# A nanobody against the helical face of sigma-70

The starting design was a nanobody lying across a mostly helical surface of its target, RNA polymerase subunit sigma-70 from Actinomycetes, or possibly one domain of it. Nothing was measured in a laboratory: all structures and effects on binding were computed.

Target sequence: MSERVDLGGVTQEAGDISDPAAGLRAVARLRQVTEAIELRQVEAALETGMSWADIAGCLGVSRQAVHKKYRSRVRPELVRGRSKA

Starting nanobody: EVQLVESGGGVVQPGGSLRLSCAASGFTSDLDIMYWYRQAAGIERELIASILLEVFTSYADSVKGRFTISRDNSENTMYLQMNSLRAEDTGLYYCVKQDPVPLSLPVPENYLHWGQGTLVTVSS

Predicted starting complex, target first:
Amino acid sequence: MSERVDLGGVTQEAGDISDPAAGLRAVARLRQVTEAIELRQVEAALETGMSWADIAGCLGVSRQAVHKKYRSRVRPELVRGRSKA
Amino acid sequence: EVQLVESGGGVVQPGGSLRLSCAASGFTSDLDIMYWYRQAAGIERELIASILLEVFTSYADSVKGRFTISRDNSENTMYLQMNSLRAEDTGLYYCVKQDPVPLSLPVPENYLHWGQGTLVTVSS
Repeated sequence: MSERVDLGGVTQEAGDISDPAAGLRAVARLRQVTEAIELRQVEAALETGMSWADIAGCLGVSRQAVHKKYRSRVRPELVRGRSKA
Repeated sequence: EVQLVESGGGVVQPGGSLRLSCAASGFTSDLDIMYWYRQAAGIERELIASILLEVFTSYADSVKGRFTISRDNSENTMYLQMNSLRAEDTGLYYCVKQDPVPLSLPVPENYLHWGQGTLVTVSS
């Protein structure tokens, strides 16, 4: 049987405060899942030609924050030759 | 240590099918993004397919509708089913694993892992 991330179950656990330790573990798992999805979306955005400023606008964060977080974590071909003098 | 071993490449006629496999070992995570790249002679590597969480897949336009990426979580193995093969699909096919961005630990510098490649030749 496949071990898949159960987003519905994890979200339900994260919202349930009856066992805070379990809830916090679920929150941490959701954050990890969200970060993986974000990396994929950032790469897709770069692939289509979006700028770091465009990406930051979509995510609701500063351009500098998104650039610092992702410039050394995305596939290298997506950043090669994007900076212009 | 992460190791990626591709297999399933070979010689096939146009219109034929092949199934590539990528067996991953070492530090792996269900949050890894996994990719298939290919490289024909004299051409830059081309990203052709990706998969995250076994449900988020994407394909290059050149392979959409013909190739299917999947993952067998019980064997820690990714697959690429290639149908309706064309001469332009000839090349060296690489499995690539991308580590997730860690939230609470120092990020390892070597976050992108490549296999050795498996050769696919489509010729009449």

Numbering ran sequentially along each chain, without an antibody scheme. The binder's CDR1 and CDR2 loops laid Leu31, Ile33, Leu52, Leu53 and Phe56 along the target helix between Gln32 and Arg40. Its Tyr35 and Gln98 hydrogen-bonded to target Glu43, while CDR3 and framework Tyr37 met a second stretch of the target, from Arg73 to Glu77. Each variant was made from, and compared with, the best design so far, called the parent.

## The binder loops on the target surface

The first variant combined Phe56→Asn, Val107→Leu and Tyr111→Glu, and it ranked lower than the parent. Phe56 had rested on target Ile37, and Val107 and Tyr111 on target Arg73, with the tyrosine also bonding to the backbone of Val74. The variant could not be placed reliably, so lost aromatic packing was only a plausible explanation.

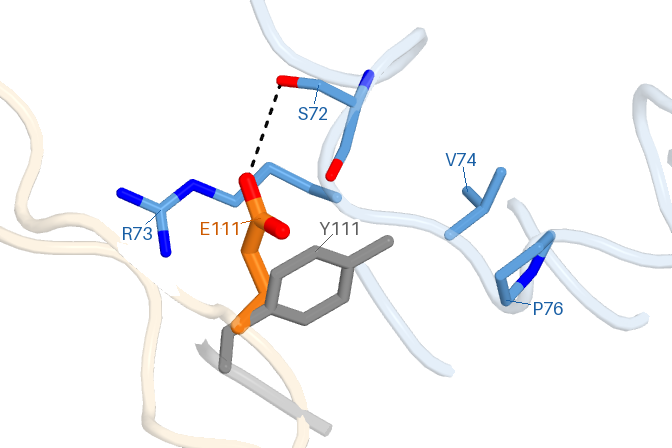
Tyr111→Glu, with the old side chain in gray, the new one in orange, and target Ser72, Arg73, Val74 and Pro76 in blue. Throughout, dashed lines are the polar contacts of just the one model drawn; a bond that most other predictions lack is treated as absent in the text.

Ile33→Trp with Glu54→Arg gave a predicted loss. Ile33 had sat against target Leu39 and Arg40, whereas Glu54 only grazed target Arg4. Tryptophan may have been too bulky there, but no dependable pose emerged, and the charge reversal could also have mattered.

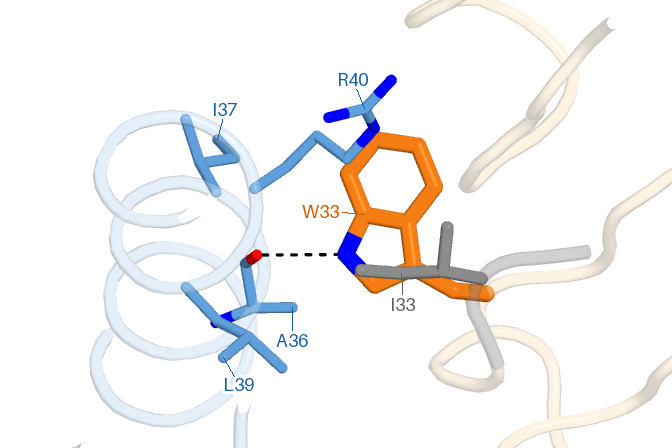
Ile33→Trp beside target Ala36, Ile37, Leu39 and Arg40.

With Ser50→Arg and Val101→Ile, predicted binding was reduced. The original residues had made only glancing contact, Ser50 with target Arg40 and Val101 with target Arg73. A new arginine near Arg40 might have been repelled, although the complex was too uncertain to show it.

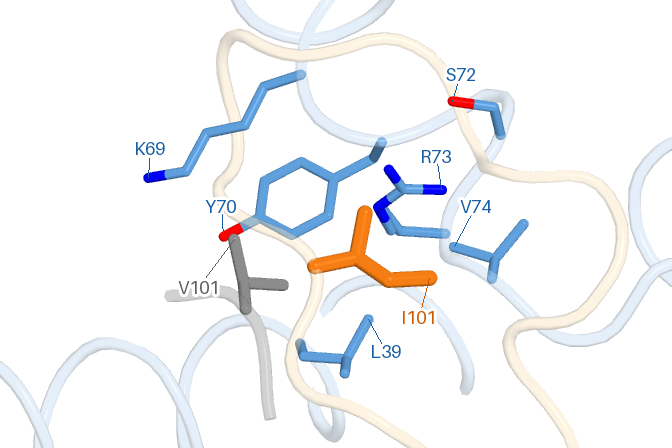
Val101→Ile, laid onto the parent's pose, near target Leu39, Lys69 and Arg73.

A variant carrying Ile33→Ser, Leu53→Phe and Val101→Tyr scored below the parent. It shortened the side chain on target Leu39 and Arg40, enlarged the one on Val5 and Ile37, and put a ring near Arg73. Any of these could have disturbed the fit, and there was no trustworthy pose to separate them.

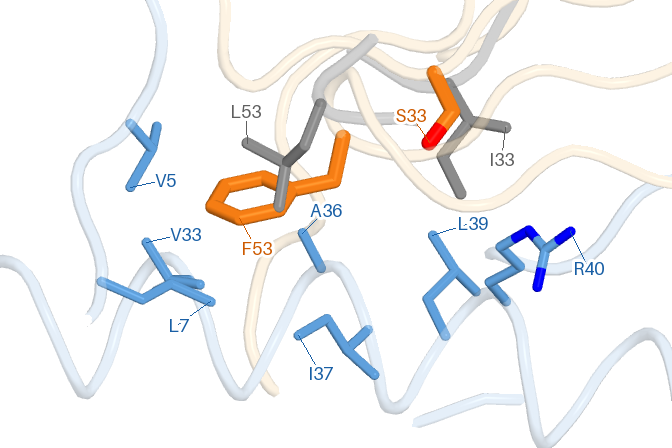
Leu53→Phe and Ile33→Ser, overlaid on the parent's pose, with target Val5, Ile37, Leu39 and Arg40.

## CDR3 between target Leu39 and Arg73

Gln98→Leu, on its own, produced a predicted gain and became the parent. The glutamine had hydrogen-bonded to target Glu43 and the backbone of Arg73; leucine gave up those bonds and packed against target Leu39. Elsewhere, binder Tyr111 gained contact with target Pro76, and binder Thr57 lost its backbone bond to Arg40. Polar groups must shed water to pair up, so covering a hydrophobic patch may have been worth more than the bonds it replaced.

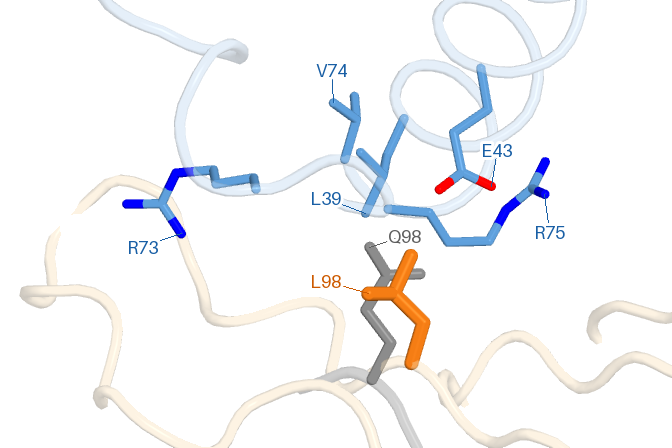
Gln98→Leu among target Leu39, Glu43, Arg73, Val74 and Arg75.

Val101→Ile alone left predicted binding essentially unchanged, and the parent stayed. Either residue bonded to target Arg73 through its backbone, an interaction that an extra side-chain carbon need not affect. This suggested that Ser50→Arg had caused the earlier paired loss, though the parent had since changed.

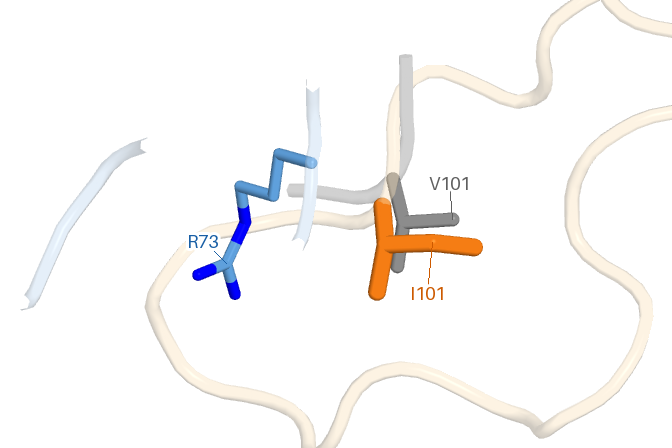
Val101→Ile next to target Arg73.

Tyr35→Asp, Leu103→Arg and Tyr111→Thr together brought a large predicted loss. Tyr35 had bonded to target Glu43 and leaned on Arg75, Leu103 had touched target Glu35, Lys69 and Arg73, and Tyr111 had covered target Arg73 and Pro76. No reliable pose remained. Removing both rings, while placing an acid near Glu43 and a base near Lys69, offered several possible causes.

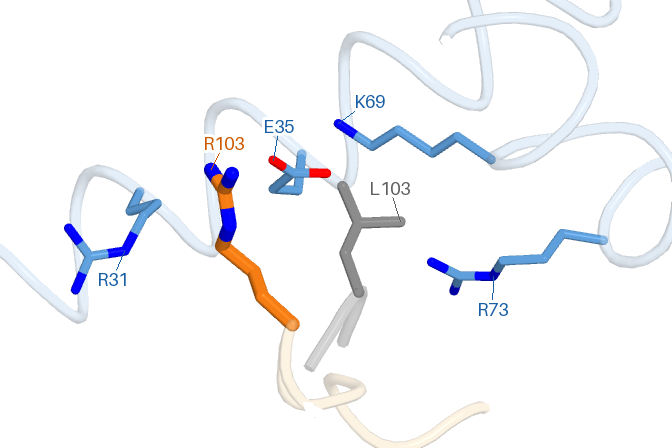
Leu103→Arg with target Arg31, Glu35, Lys69 and Arg73.

The pairing of Leu31→Ile and Leu103→Trp ranked lower. Leu31 had nestled against target Gln32, Val33 and Ala36, where isoleucine, branching closer to the backbone, might have fitted less well. Equally, tryptophan might have crowded target Glu35 and Lys69. The modelled arrangement was too doubtful to decide.

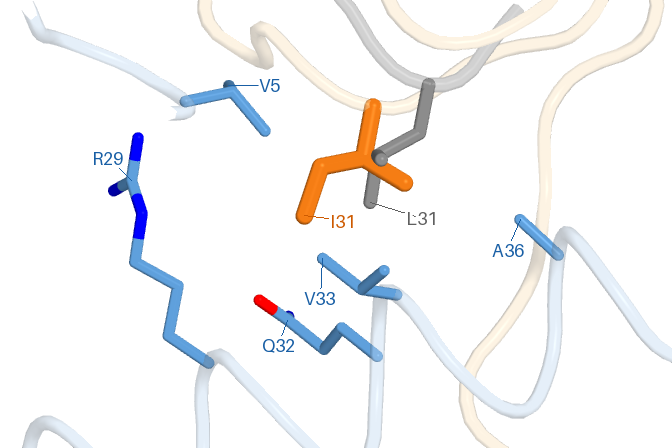
Leu31→Ile facing target Gln32, Val33 and Ala36.

Val101→Ile, Leu103→Gly and Ser104→Gly scored about level with the parent and were not kept. Gly103 lost the leucine's packing but retained the backbone bond to target Glu35. Ile101 still bonded to target Arg73, which Gly104 now brushed. The side chain at 103 therefore looked dispensable, at least in this combination.

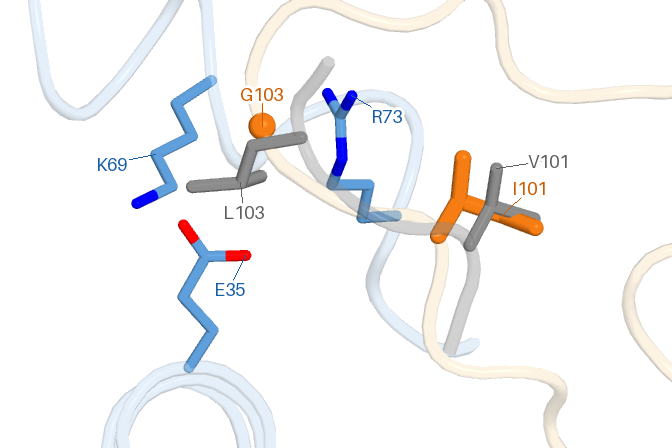
Leu103→Gly and Val101→Ile near target Glu35, Lys69 and Arg73.

Predicted binding was reduced by the combination of Ser58→Glu, Leu98→Arg and Leu103→Ala. Ser58 had scarcely reached target Arg40, and a small residue at 103 had just been tolerated. Suspicion thus fell on replacing the leucine against target Leu39 with a charged arginine, but that mutation was not isolated and the variant had no convincing placement.

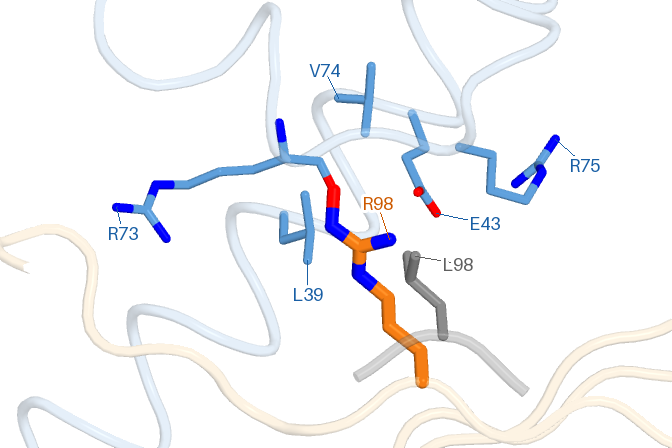
Leu98→Arg beside target Leu39, Glu43, Arg73 and Arg75.

## CDR3 beside target Gln32 and Glu35

With Pro100→Tyr, Val101→Ile and Ser104→Gly, predicted binding improved, and all three were carried forward. Proline had only skimmed target Ala36 and Leu39, whereas tyrosine lay against Gln32 and hydrogen-bonded to Glu35. Ile101 kept its backbone bond to target Arg73, and Gly104 lightly touched that residue. Binder Asp30 regained a salt bridge to target Arg29 seen in the starting design, while binder Leu53 lost contact with Ile37. The new ring seemed the likeliest contributor, though it was not tested alone.

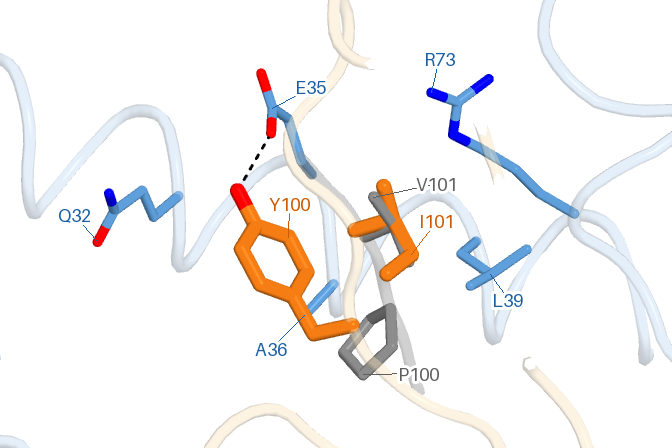
Pro100→Tyr and Val101→Ile with target Gln32, Glu35, Ala36, Leu39 and Arg73.

Tyr100→Phe with Leu103→Ala scored above that parent and replaced it. Lacking the hydroxyl, Phe100 lost the bond to target Glu35 but packed across Gln32, Glu35 and Ala36. Ala103 exchanged the leucine's packing for a backbone bond to Glu35, absent in this parent, and binder Tyr111 reached target Ser72. Broader ring contact, a better-seated loop, or both could have explained the gain.

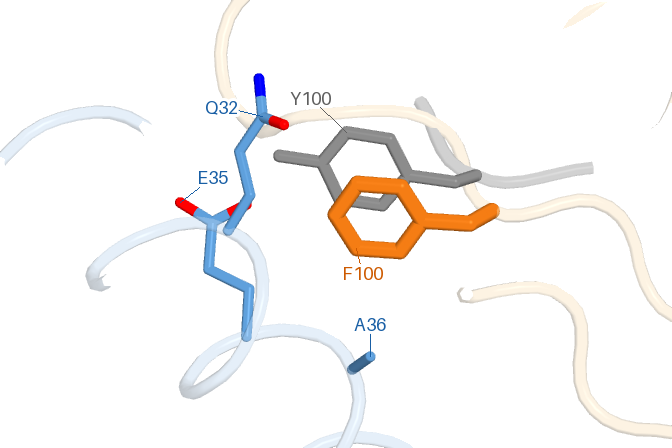
Tyr100→Phe against target Gln32, Glu35 and Ala36.

## The target helix and its flanks

The variant with Asp30→Glu, Leu31→Gly and Thr57→His ranked far lower. In this parent, Asp30 had no stable partner, and Thr57 again bonded to target Arg40 through its backbone. Glycine removed the whole side chain that covered target Gln32, Val33 and Ala36, and may also have loosened CDR1. That was a reasonable suspect, but no reliable structure was available to confirm it.

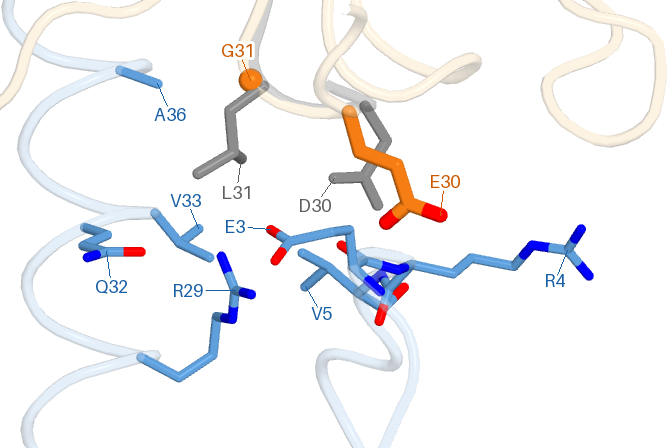
Leu31→Gly and Asp30→Glu, laid onto the parent's pose, near target Arg29, Gln32, Val33 and Ala36.

Asp30→Leu, Pro102→Asp and Tyr111→Met resulted in a predicted loss. Leu30 found target Glu3. Asp102 traded a backbone bond to target Arg73 for a salt bridge with Arg31 and a hydrogen bond to Gln32, but sat near the like-charged Glu35. Met111 held only target Arg73, losing Ser72, Pro76 and the bond to Val74. Binder Val107 picked up Ser72, while binder Leu98 left Leu39. The new interactions apparently did not offset the lost contacts and possible repulsion.

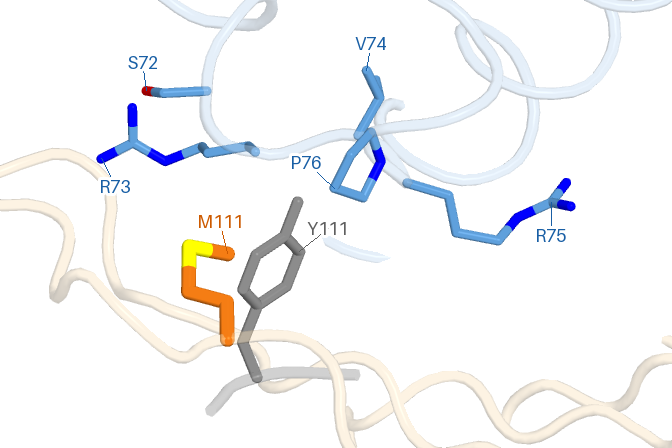
Tyr111→Met along target Ser72, Arg73, Val74, Arg75 and Pro76.

The single mutation Phe100→Met scored below the parent. Methionine still touched target Glu35 and Ala36 but no longer Gln32, and binder Tyr111 lost target Ser72. Hydrophobicity alone seemed insufficient here: a flat, rigid ring probably covered the helix better than a flexible chain.

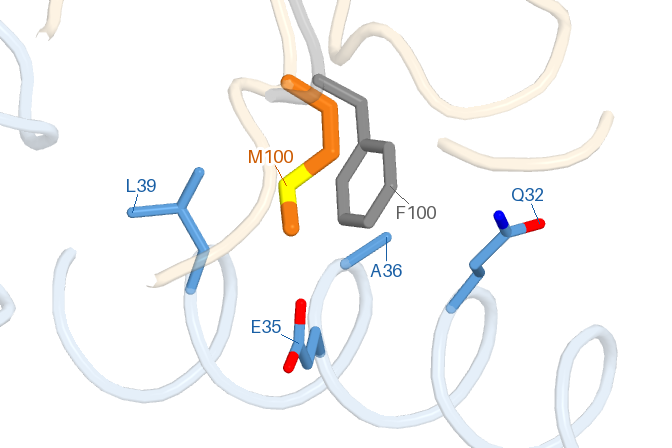
Phe100→Met beside target Gln32, Glu35, Ala36 and Leu39.

## CDR2 around target Ile37 and Val5

Leu52→Asn, Ala103→Tyr and Val107→Tyr reduced predicted binding. Leu52 had packed against target Ala36, Ile37 and Arg40, whereas asparagine only bonded to the backbone of Ala36. Tyr103 added contact with target Lys69, Tyr107 bonded to Arg73, and binder Leu53 and Pro102 gained packing. However, binder Tyr35 lost its bond to target Arg75, and Phe56 and Thr57 lost their backbone bonds to Arg40. A disturbed CDR2 may have outweighed the additions.

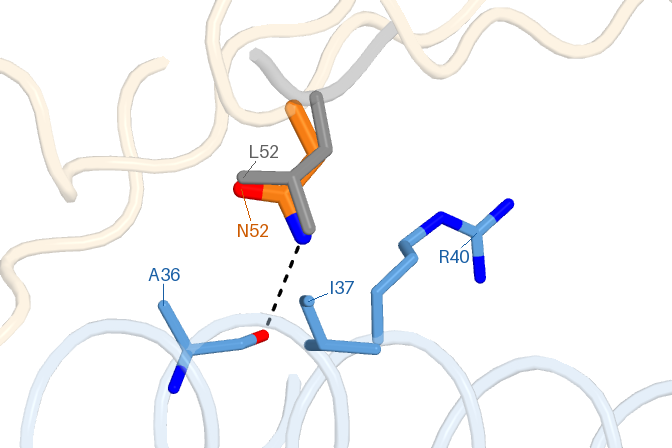
Leu52→Asn with target Ala36, Ile37 and Arg40.

Leu53→Asp, by itself, caused a large predicted loss. Leucine had rested on target Val5, and with aspartate the binder could no longer be positioned with confidence. The likely reason was the cost of putting a charge into hydrophobic surroundings, even where the original contact had looked modest.

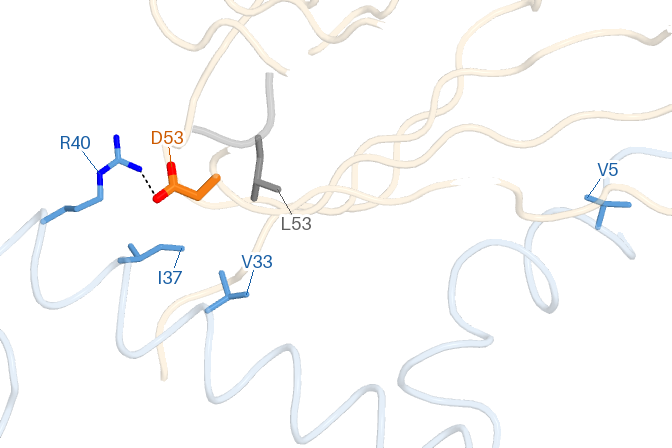
Leu53→Asp near target Val5, Val33, Ile37 and Arg40.

## The whole interface

The best design was the one produced by Tyr100→Phe and Leu103→Ala. Relative to the start, it carried Gln98→Leu, Pro100→Phe, Val101→Ile, Leu103→Ala and Ser104→Gly, all in CDR3. It ranked far higher than the starting nanobody, and its interface was predicted with moderate confidence.

Final nanobody: EVQLVESGGGVVQPGGSLRLSCAASGFTSDLDIMYWYRQAAGIERELIASILLEVFTSYADSVKGRFTISRDNSENTMYLQMNSLRAEDTGLYYCVKLDFIPAGLPVPENYLHWGQGTLVTVSS

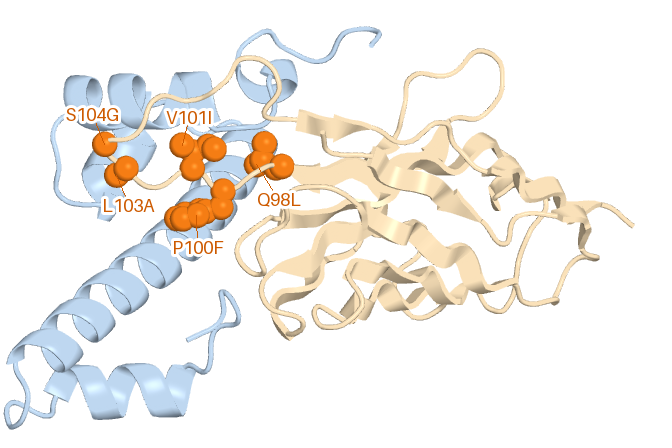
The final complex, with the target in pale blue, the binder in pale orange, and side chains that differ from the start as orange spheres.

The predictions favored hydrophobic cover along the target helix from Gln32 to Arg40 and on nearby Val5. Single mutations gave the clearest evidence: leucine over glutamine at binder position 98, phenylalanine over methionine at 100, and leucine over aspartate at 53. Binder Leu31, Ile33, Leu52 and Phe56 completed that surface, although they were changed only in combinations.

On the target stretch from Ser72 to Glu77, the favored design used Tyr35, Tyr37 and Tyr111 both to pack and to hydrogen-bond, supported by Val107 and Leu112. Its CDR3 backbone bonded to target Arg73 and Glu35, and small side chains sufficed at 103 and 104.

The predictions argued against putting charge on the hydrophobic patches and, less directly, against stripping away the interface tyrosines or the aliphatic side chains of CDR1 and CDR2. They favored keeping that close nonpolar fit over trading it for extra hydrogen bonds or salt bridges.